# Side-chain swaps in a nanobody against isopentenyl-diphosphate delta-isomerase

The target was isopentenyl-diphosphate delta-isomerase from Desulfobacterales.

Target sequence: METVQEFVVLVDEQDRQIGIQAKQDVHSHNTPLHRAFSLFLFNPENRLLLQQRARIKKTWPLVWSNSCCGHPEPGESYEHAVIRRARFELGINVQKLHKISDYRYCFSKNGIVENEICPIFSGYYDGDVQPNQEEVESVKWIDWEAWVDETRRFPHRYSPWCIEETGIMASMDSFWSLGKIKQIGENPHRSRQCQRMLGAFYFL

Starting nanobody, numbered sequentially along the chain: QVQLQESGGGLVQAGGSLRLSCAVSGIISRINAMYWYRQAPGKQRELVAIILKDGRAFYADSAKGRFTISRDNTKNTVYLQMDNLKPEDTAVYYCNALDDIDRYWGQGTQVTVSS

Predicted structure:
Amino acid sequence: METVQEFVVLVDEQDRQIGIQAKQDVHSHNTPLHRAFSLFLFNPENRLLLQQRARIKKTWPLVWSNSCCGHPEPGESYEHAVIRRARFELGINVQKLHKISDYRYCFSKNGIVENEICPIFSGYYDGDVQPNQEEVESVKWIDWEAWVDETRRFPHRYSPWCIEETGIMASMDSFWSLGKIKQIGENPHRSRQCQRMLGAFYFL
Amino acid sequence: QVQLQESGGGLVQAGGSLRLSCAVSGIISRINAMYWYRQAPGKQRELVAIILKDGRAFYADSAKGRFTISRDNTKNTVYLQMDNLKPEDTAVYYCNALDDIDRYWGQGTQVTVSS
């Protein structure tokens, strides 16, 4: 049981803070745009850590996803939030943390919307993780190349942001050499599930 | 590395006002945000107000319109001005600082609002 109320940071499409909202109240059928992050954690053998989200999670329970997701608190940097949640959910201190790409998504499932500016981070850890059973049902390590193939063959088995993020990362071995950083802030891809809802956020 | 000391709590009648202070010492140049939280007995510690390094302030709904967070950089002190106090505001109030490494808590100051 958490003893401290958590908040998320409400933002505009340029990631400028415009407000705060209690985390327990933010996810609904009309979720406002807020800050999040995604972490892809690798070991020395170039294997990605996947997590199965805990049964009690409000969004996408029991679904397999990337290593860790979370929300920066007001005044918290994205990097600090990644380090904090990796420690809390996986019992580790992330090494070699790097921002890979900006990312923006909006997905809906069972009447609940995730609507996030969600930069993608990579990290490194040599050793076993210690999953927090309140947040994480299971973990597994998977070879990166096998993972990319898995997401192409069976995308429905995983969180939709994890599938899109993997696609972005898989293209980026050549993309980083081309300097696509300026493309990141505009969120060039949105899911069809959220196109109507995003229109509502852009008007009025 | 950062020390926080709250003061200014006490007993006040409903409708009254109090000003809480949080004296900040130690390595303060890395502080990105200062917070006030409160905790009533048997309840979760809840956010009251935040002031960012750039001076922008944000408030929980329960505090909007009645409470004001501010700071005095010459005294390294953060304030919470509480007006039109209600019995529901009775709690221990905690100052909190966030830097890029850690979050620091004060020991708290009791505010009691009598009906």

All structures and effects described here came from computation, and none was measured experimentally.

1. I28T+L52D+A57T was predicted to bind far worse than the starting nanobody. In the parent, Leu52 of CDR2 grazed target Gln17 and Gly75, while Ile28 and Ala57 made no stable contact with the target. The design could not be placed reliably. A new charge at the only contacting position was a possible cause, but the swaps were not separated.

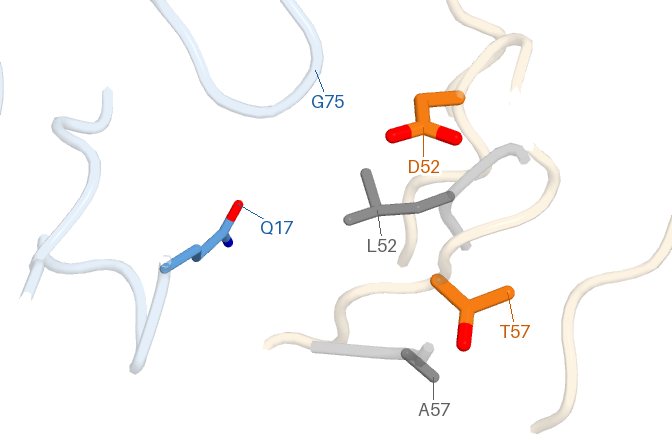
L52D and A57T with target Gln17 and Gly75, showing old side chains in gray, new ones in orange and target residues in blue. Throughout, dashed lines are the polar contacts of just the one model drawn; the description keeps to bonds found in a majority of the models.

2. N32D was expected to reduce affinity sharply. Asn32 of CDR1 had only light contact with target Gly75, yet no dependable complex emerged with aspartate. Because Gly75 lies in a loop with Glu73 and Glu76, the added negative charge may have been repelled.

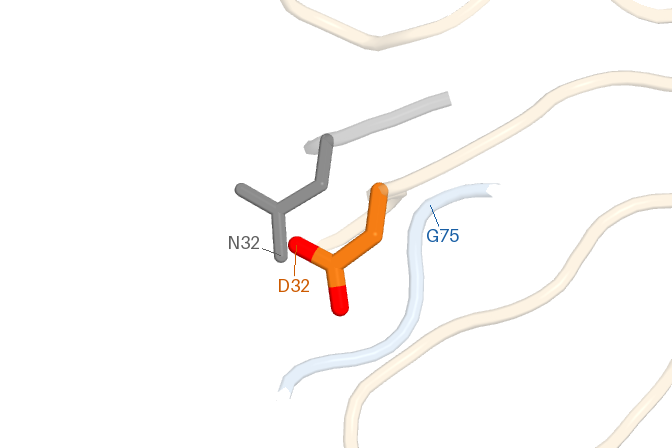
N32D with target Gly75.

3. L52Q was superior by the score and became the parent. Where leucine had only brushed target Gln17 and Gly75, glutamine formed a hydrogen bond to Gln17. Its neutral amide, which can both donate and accept hydrogen bonds, probably made better use of this polar neighbor.

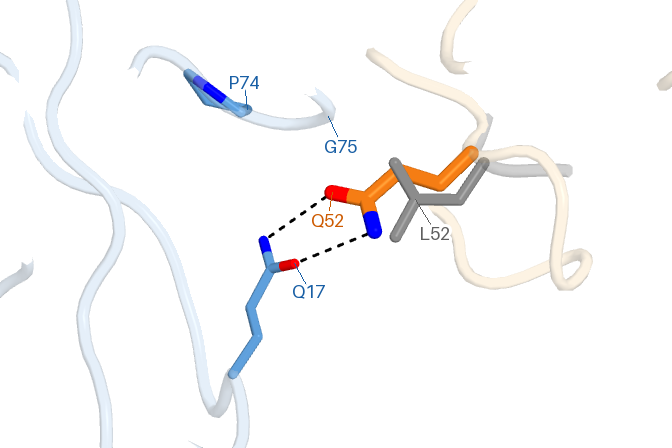
L52Q with target Gln17, Pro74 and Gly75.

4. I50L+Q52F+L98Y was predicted to bind better and was carried forward. Leu50 kept the contact with target Pro74 and added Ile20, while Phe52 traded the hydrogen bond for packing against Gln17 and Pro74. In CDR3, Tyr98 lay against target Glu73, Glu76 and His80, whereas leucine had reached only Glu76. Binder Tyr35 gained packing with Pro74, but Phe58 lost its contact with Gln17 and Arg103 its salt bridge to Glu73. Broader coverage by the two new rings plausibly outweighed these losses, although no single swap could be credited.

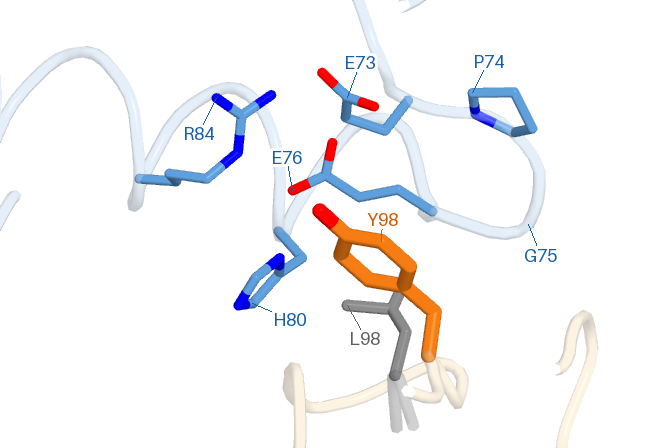
L98Y with target Glu73, Pro74, Gly75, Glu76, His80 and Arg84.

5. For L50K+F52W+F58Y, predicted binding was much worse. The parent's three CDR2 residues had together covered target Gln17, Gly19, Ile20 and Pro74, and the design had no trustworthy binding geometry. A lysine charge beside nonpolar Ile20 and Pro74, or crowding by the larger aromatic side chains, could have been responsible.

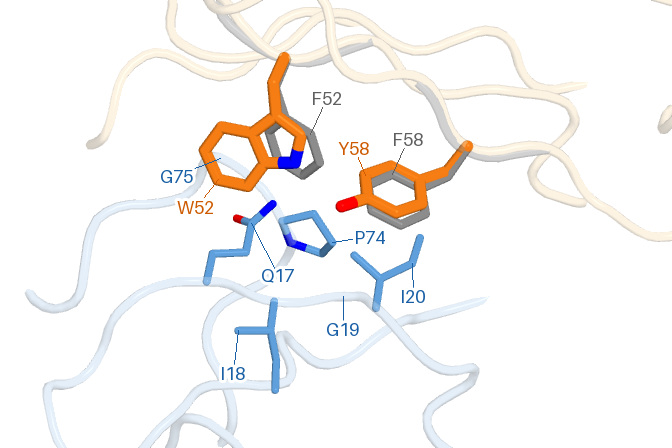
F52W and F58Y, overlaid on the parent's pose, with target Gln17, Gly19, Ile20 and Pro74.

6. F58I+Y98T+I101H was markedly inferior by the score. The nanobody adopted a different pose, in which Ile58 still met target Gly19 and Ile20. Thr98 touched Gly75 and hydrogen-bonded to its backbone, replacing the tyrosine's wider contact with Glu73, Glu76 and His80. At binder position 101, a faint contact with His80 gave way to one with Ser77. Losing the ring at 98 may have mattered, but three swaps and a shifted pose left the cause uncertain.

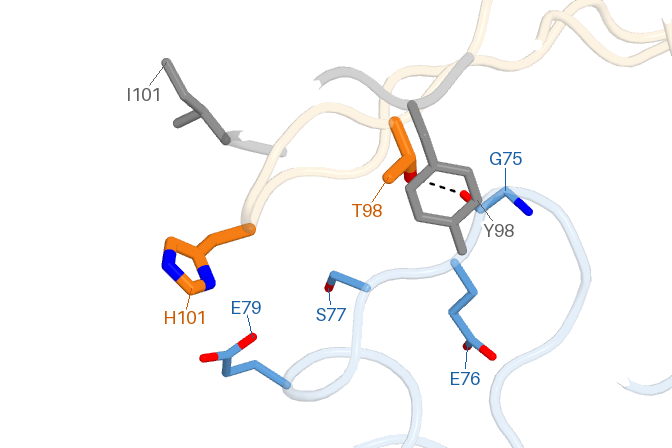
Y98T and I101H, with the parent overlaid on the new pose, near target Gly75, Glu76, Ser77 and Glu79.

7. A large reduction in affinity was expected from N32D+F52Q. In the parent, Asn32 now rested against target Gly75 and hydrogen-bonded to its backbone, and Phe52 covered Gln17 and Pro74. The design's placement was unreliable. Aspartate cannot donate a hydrogen bond as asparagine does, and since N32D alone had been damaging in design 2, it was the likelier cause.

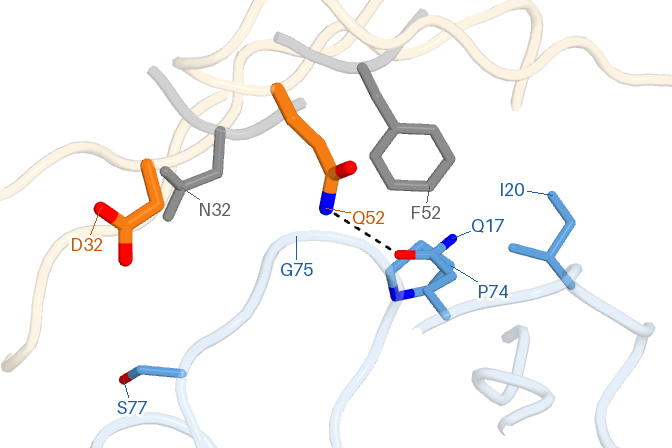
F52Q and N32D with target Gln17, Ile20, Pro74, Gly75 and Ser77.

8. Y35S+L50I was expected to enhance affinity and became the parent. Tyr35 had contacted target Pro74 and hydrogen-bonded to its backbone, whereas Ser35 made no lasting contact. The restored Ile50 only skimmed Ile20 and Pro74, against which leucine had packed. Binder Tyr37 also lost a hydrogen bond to the Gln5 backbone, and Tyr98 lost its contact with His80. These losses did not explain the gain, though removing a bulky ring may have let neighboring residues settle around Pro74.

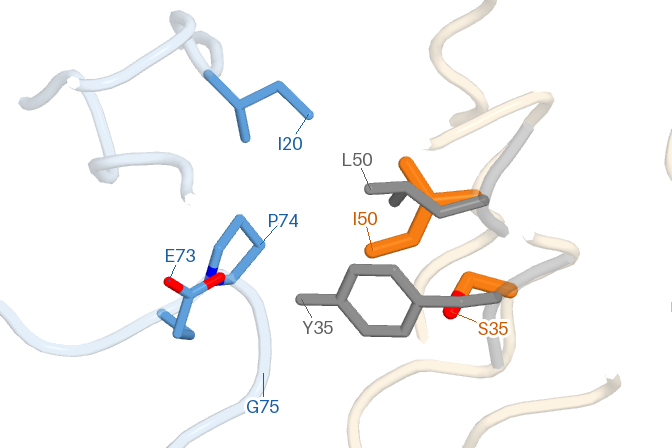
L50I and Y35S with target Ile20, Glu73, Pro74 and Gly75.

9. A33V+R56H was predicted to bind considerably worse, so the parent was retained. Ala33 had sat just within reach of target Pro74 and Gly75, and Arg56 had hydrogen-bonded to the Gln17 backbone. No credible complex was obtained. Valine may have crowded the target loop, or histidine may have been too short to replace arginine.

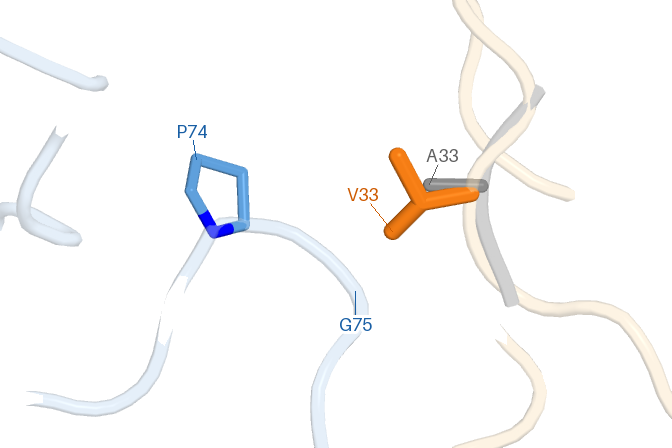
A33V, overlaid on the parent's pose, with target Pro74 and Gly75.

10. By the score, D99S was far inferior. Both aspartate and serine made only marginal contact with target Gly75, but binder Asp102 lost its hydrogen bond to His80. The direct contacts did not account for so large an effect; Asp99 may instead have helped to hold CDR3 in shape.

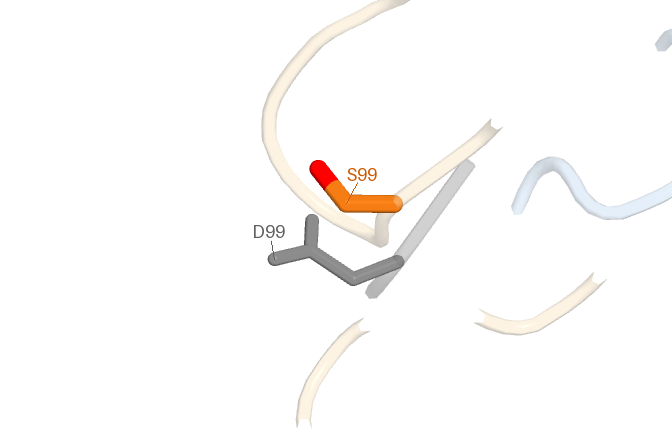
D99S, with no target residue close enough to be drawn.

11. F58K was expected to reduce affinity greatly. Phe58 had lain against target Ile20, and with lysine the nanobody could not be positioned with confidence. A flexible, charged side chain was probably a poor substitute for a ring on this hydrophobic spot.

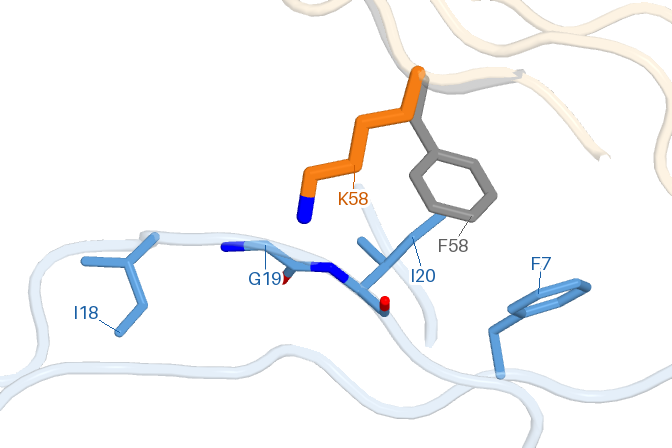
F58K, overlaid on the parent's pose, with target Phe7, Ile18, Gly19 and Ile20.

12. Much worse binding was predicted for R56T+Y98F+D100N. In the parent, Arg56 bonded to the target Gln17 backbone, Tyr98 covered Glu73, Gly75 and Glu76, and the backbone of Asp100 hydrogen-bonded to Ser77. The modelled complex was too uncertain to show what survived. Shortening residue 56 was the most drastic chemical change, but its effect was not isolated.

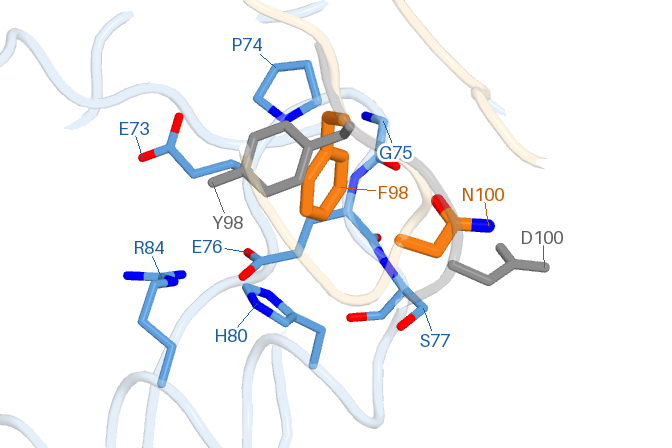
Y98F and D100N, overlaid on the parent's pose, with target Glu73, Gly75, Glu76, Ser77 and His80.

13. I50Y+F52W+Y98N was strongly inferior by the score. The parent's Ile50 lightly met target Ile20 and Pro74, and Phe52 already spanned both of these and Gln17. The design yielded no reliable arrangement. Two larger side chains may have overfilled this space, while asparagine at 98 removed the ring from Glu73, Gly75 and Glu76.

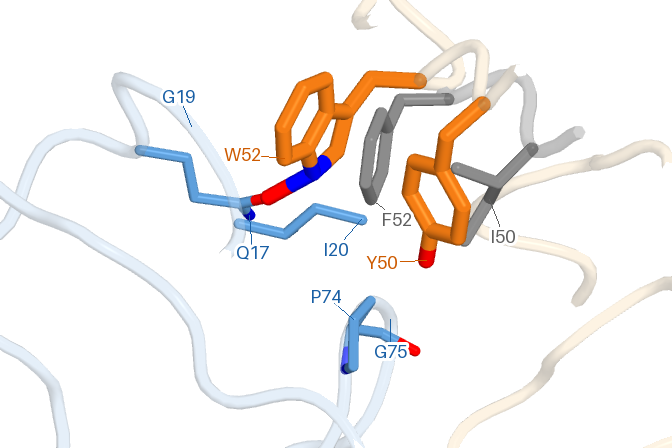
F52W and I50Y with target Gln17, Gly19, Ile20, Pro74 and Gly75.

14. A33T was predicted to bind far worse. Like alanine, threonine only grazed target Pro74 and Gly75, but contacts shifted elsewhere. Binder Tyr98 lost Glu73 and Gln39 lost Glu2, while Phe58 gained Ile18 and Asp100 gained Glu76 and rearranged its hydrogen bonding to Ser77. Together with the valine in design 9, this suggested that a branched side chain at 33 disturbed the fit against the target loop.

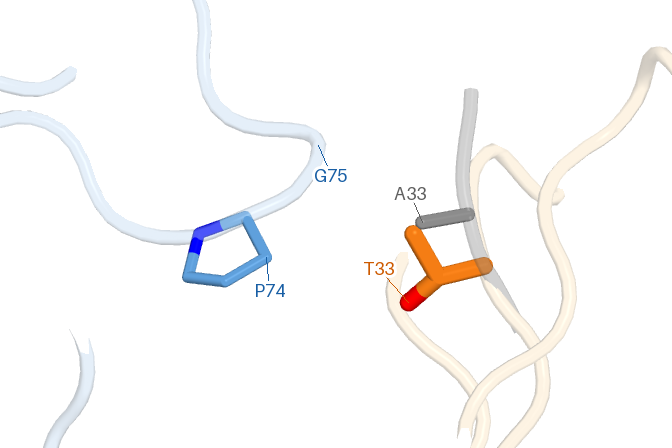
A33T with target Pro74 and Gly75.

15. With I50V+Y98K, affinity was expected to fall steeply. Val50 packed against target Ile20, but Lys98 had only slight contact with Glu73, Pro74 and Glu76 and formed no salt bridge. Binder Gln39 and Arg45 lost their interactions with Glu2, Phe58 gained Ile18, and Asp100 bonded differently to Ser77. Although the swaps were not separated, the result suggested that a flat ring suited this acidic loop better than an opposite charge did.

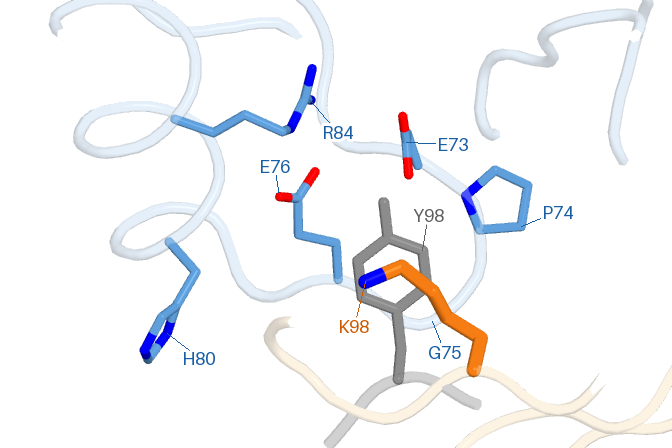
Y98K with target Glu73, Pro74, Gly75, Glu76, His80 and Arg84.

16. F52D was inferior by the score, and by a wide margin. Phenylalanine had bridged target Gln17, Ile20 and Pro74, whereas aspartate made no persistent contact. Binder Leu47 gained packing with Ile20 and Pro74, and Ile50 with Pro74, but Asn32 lost its hold on Gly75 and Gln39 lost Glu2. A short, charged side chain apparently could not fill this largely nonpolar site, consistent with design 1.

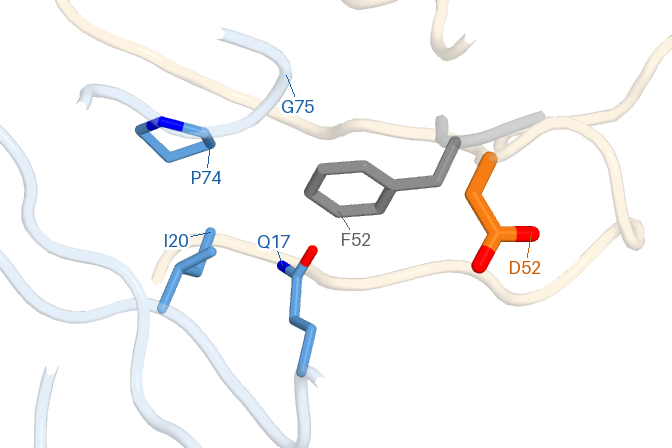
F52D with target Gln17, Ile20, Pro74 and Gly75.

17. A57T+Y98F was predicted to bind about as well as the parent, which was kept. Neither residue at 57 engaged the target, and Phe98 covered Glu73, Gly75 and Glu76 just as tyrosine had. Only the contact of binder Gln39 with Glu2 was lost. The ring at 98 thus seemed to matter more than its hydroxyl, which pointed to R56T or D100N as the source of the loss in design 12.

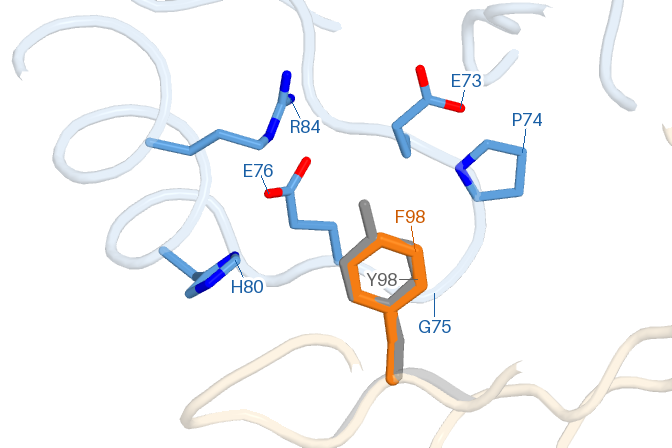
Y98F with target Glu73, Pro74, Gly75, Glu76, His80 and Arg84.

18. R56I was expected to reduce affinity substantially. Arginine had hydrogen-bonded to the target Gln17 backbone, but isoleucine had no sustained contact. Binder Gln39 and Arg45 also lost their interactions with Glu2, and Asp100 lost its backbone bond to Ser77. A long hydrogen-bond donor at 56 probably helped to anchor the whole pose, in line with the histidine and threonine in designs 9 and 12.

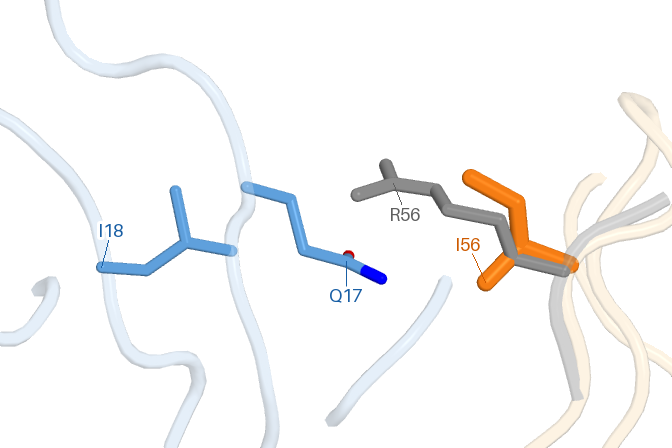
R56I with target Gln17 and Ile18.

The best overall was design 8, which differed from the start by Y35S+L52F+L98Y. It was predicted to bind far better than the starting nanobody, and its interface was modelled with confidence.

Final nanobody: QVQLQESGGGLVQAGGSLRLSCAVSGIISRINAMSWYRQAPGKQRELVAIIFKDGRAFYADSAKGRFTISRDNTKNTVYLQMDNLKPEDTAVYYCNAYDDIDRYWGQGTQVTVSS

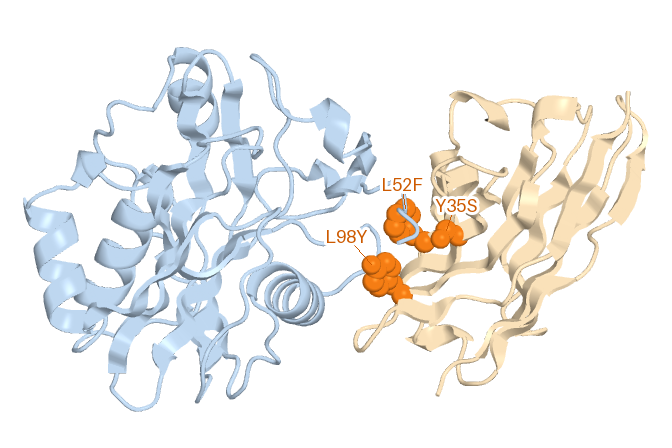
The whole final complex, with the target in pale blue, the nanobody in pale orange and the side chains that differ from the start as orange spheres.

The predictions favored a binder that held three neighboring parts of the target. At the target's N-terminal segment, framework residues Tyr37, Gln39, Gln44, Arg45, Leu47 and Trp105 contacted Glu2 through Gln5 and Phe7, with backbone hydrogen bonds and an Arg45 salt bridge to Glu2; these positions were never varied. At target Gln17, Ile20 and Pro74, the preferred CDR2 had phenylalanine at 52, a hydrophobic ring at 58 and arginine at 56 to reach the Gln17 backbone. Along the target loop from Glu73 to Ser77, the models favored a neutral amide at binder position 32 and tyrosine or phenylalanine at 98. Asp100 and Asp102 bonded to target Ser77 and His80, and Asp99 was best retained despite its minimal contact. Alanine was preferred at 33, and serine at 35 in combination with isoleucine at 50.

On the evidence of single swaps, the predictions argued against aspartate at 32 or 52, threonine at 33, isoleucine at 56, lysine at 58 and serine at 99. Tryptophan at 52, lysine or tyrosine at 50 and nonaromatic replacements for Tyr98 also appeared unfavorable, although they were tested only in combination.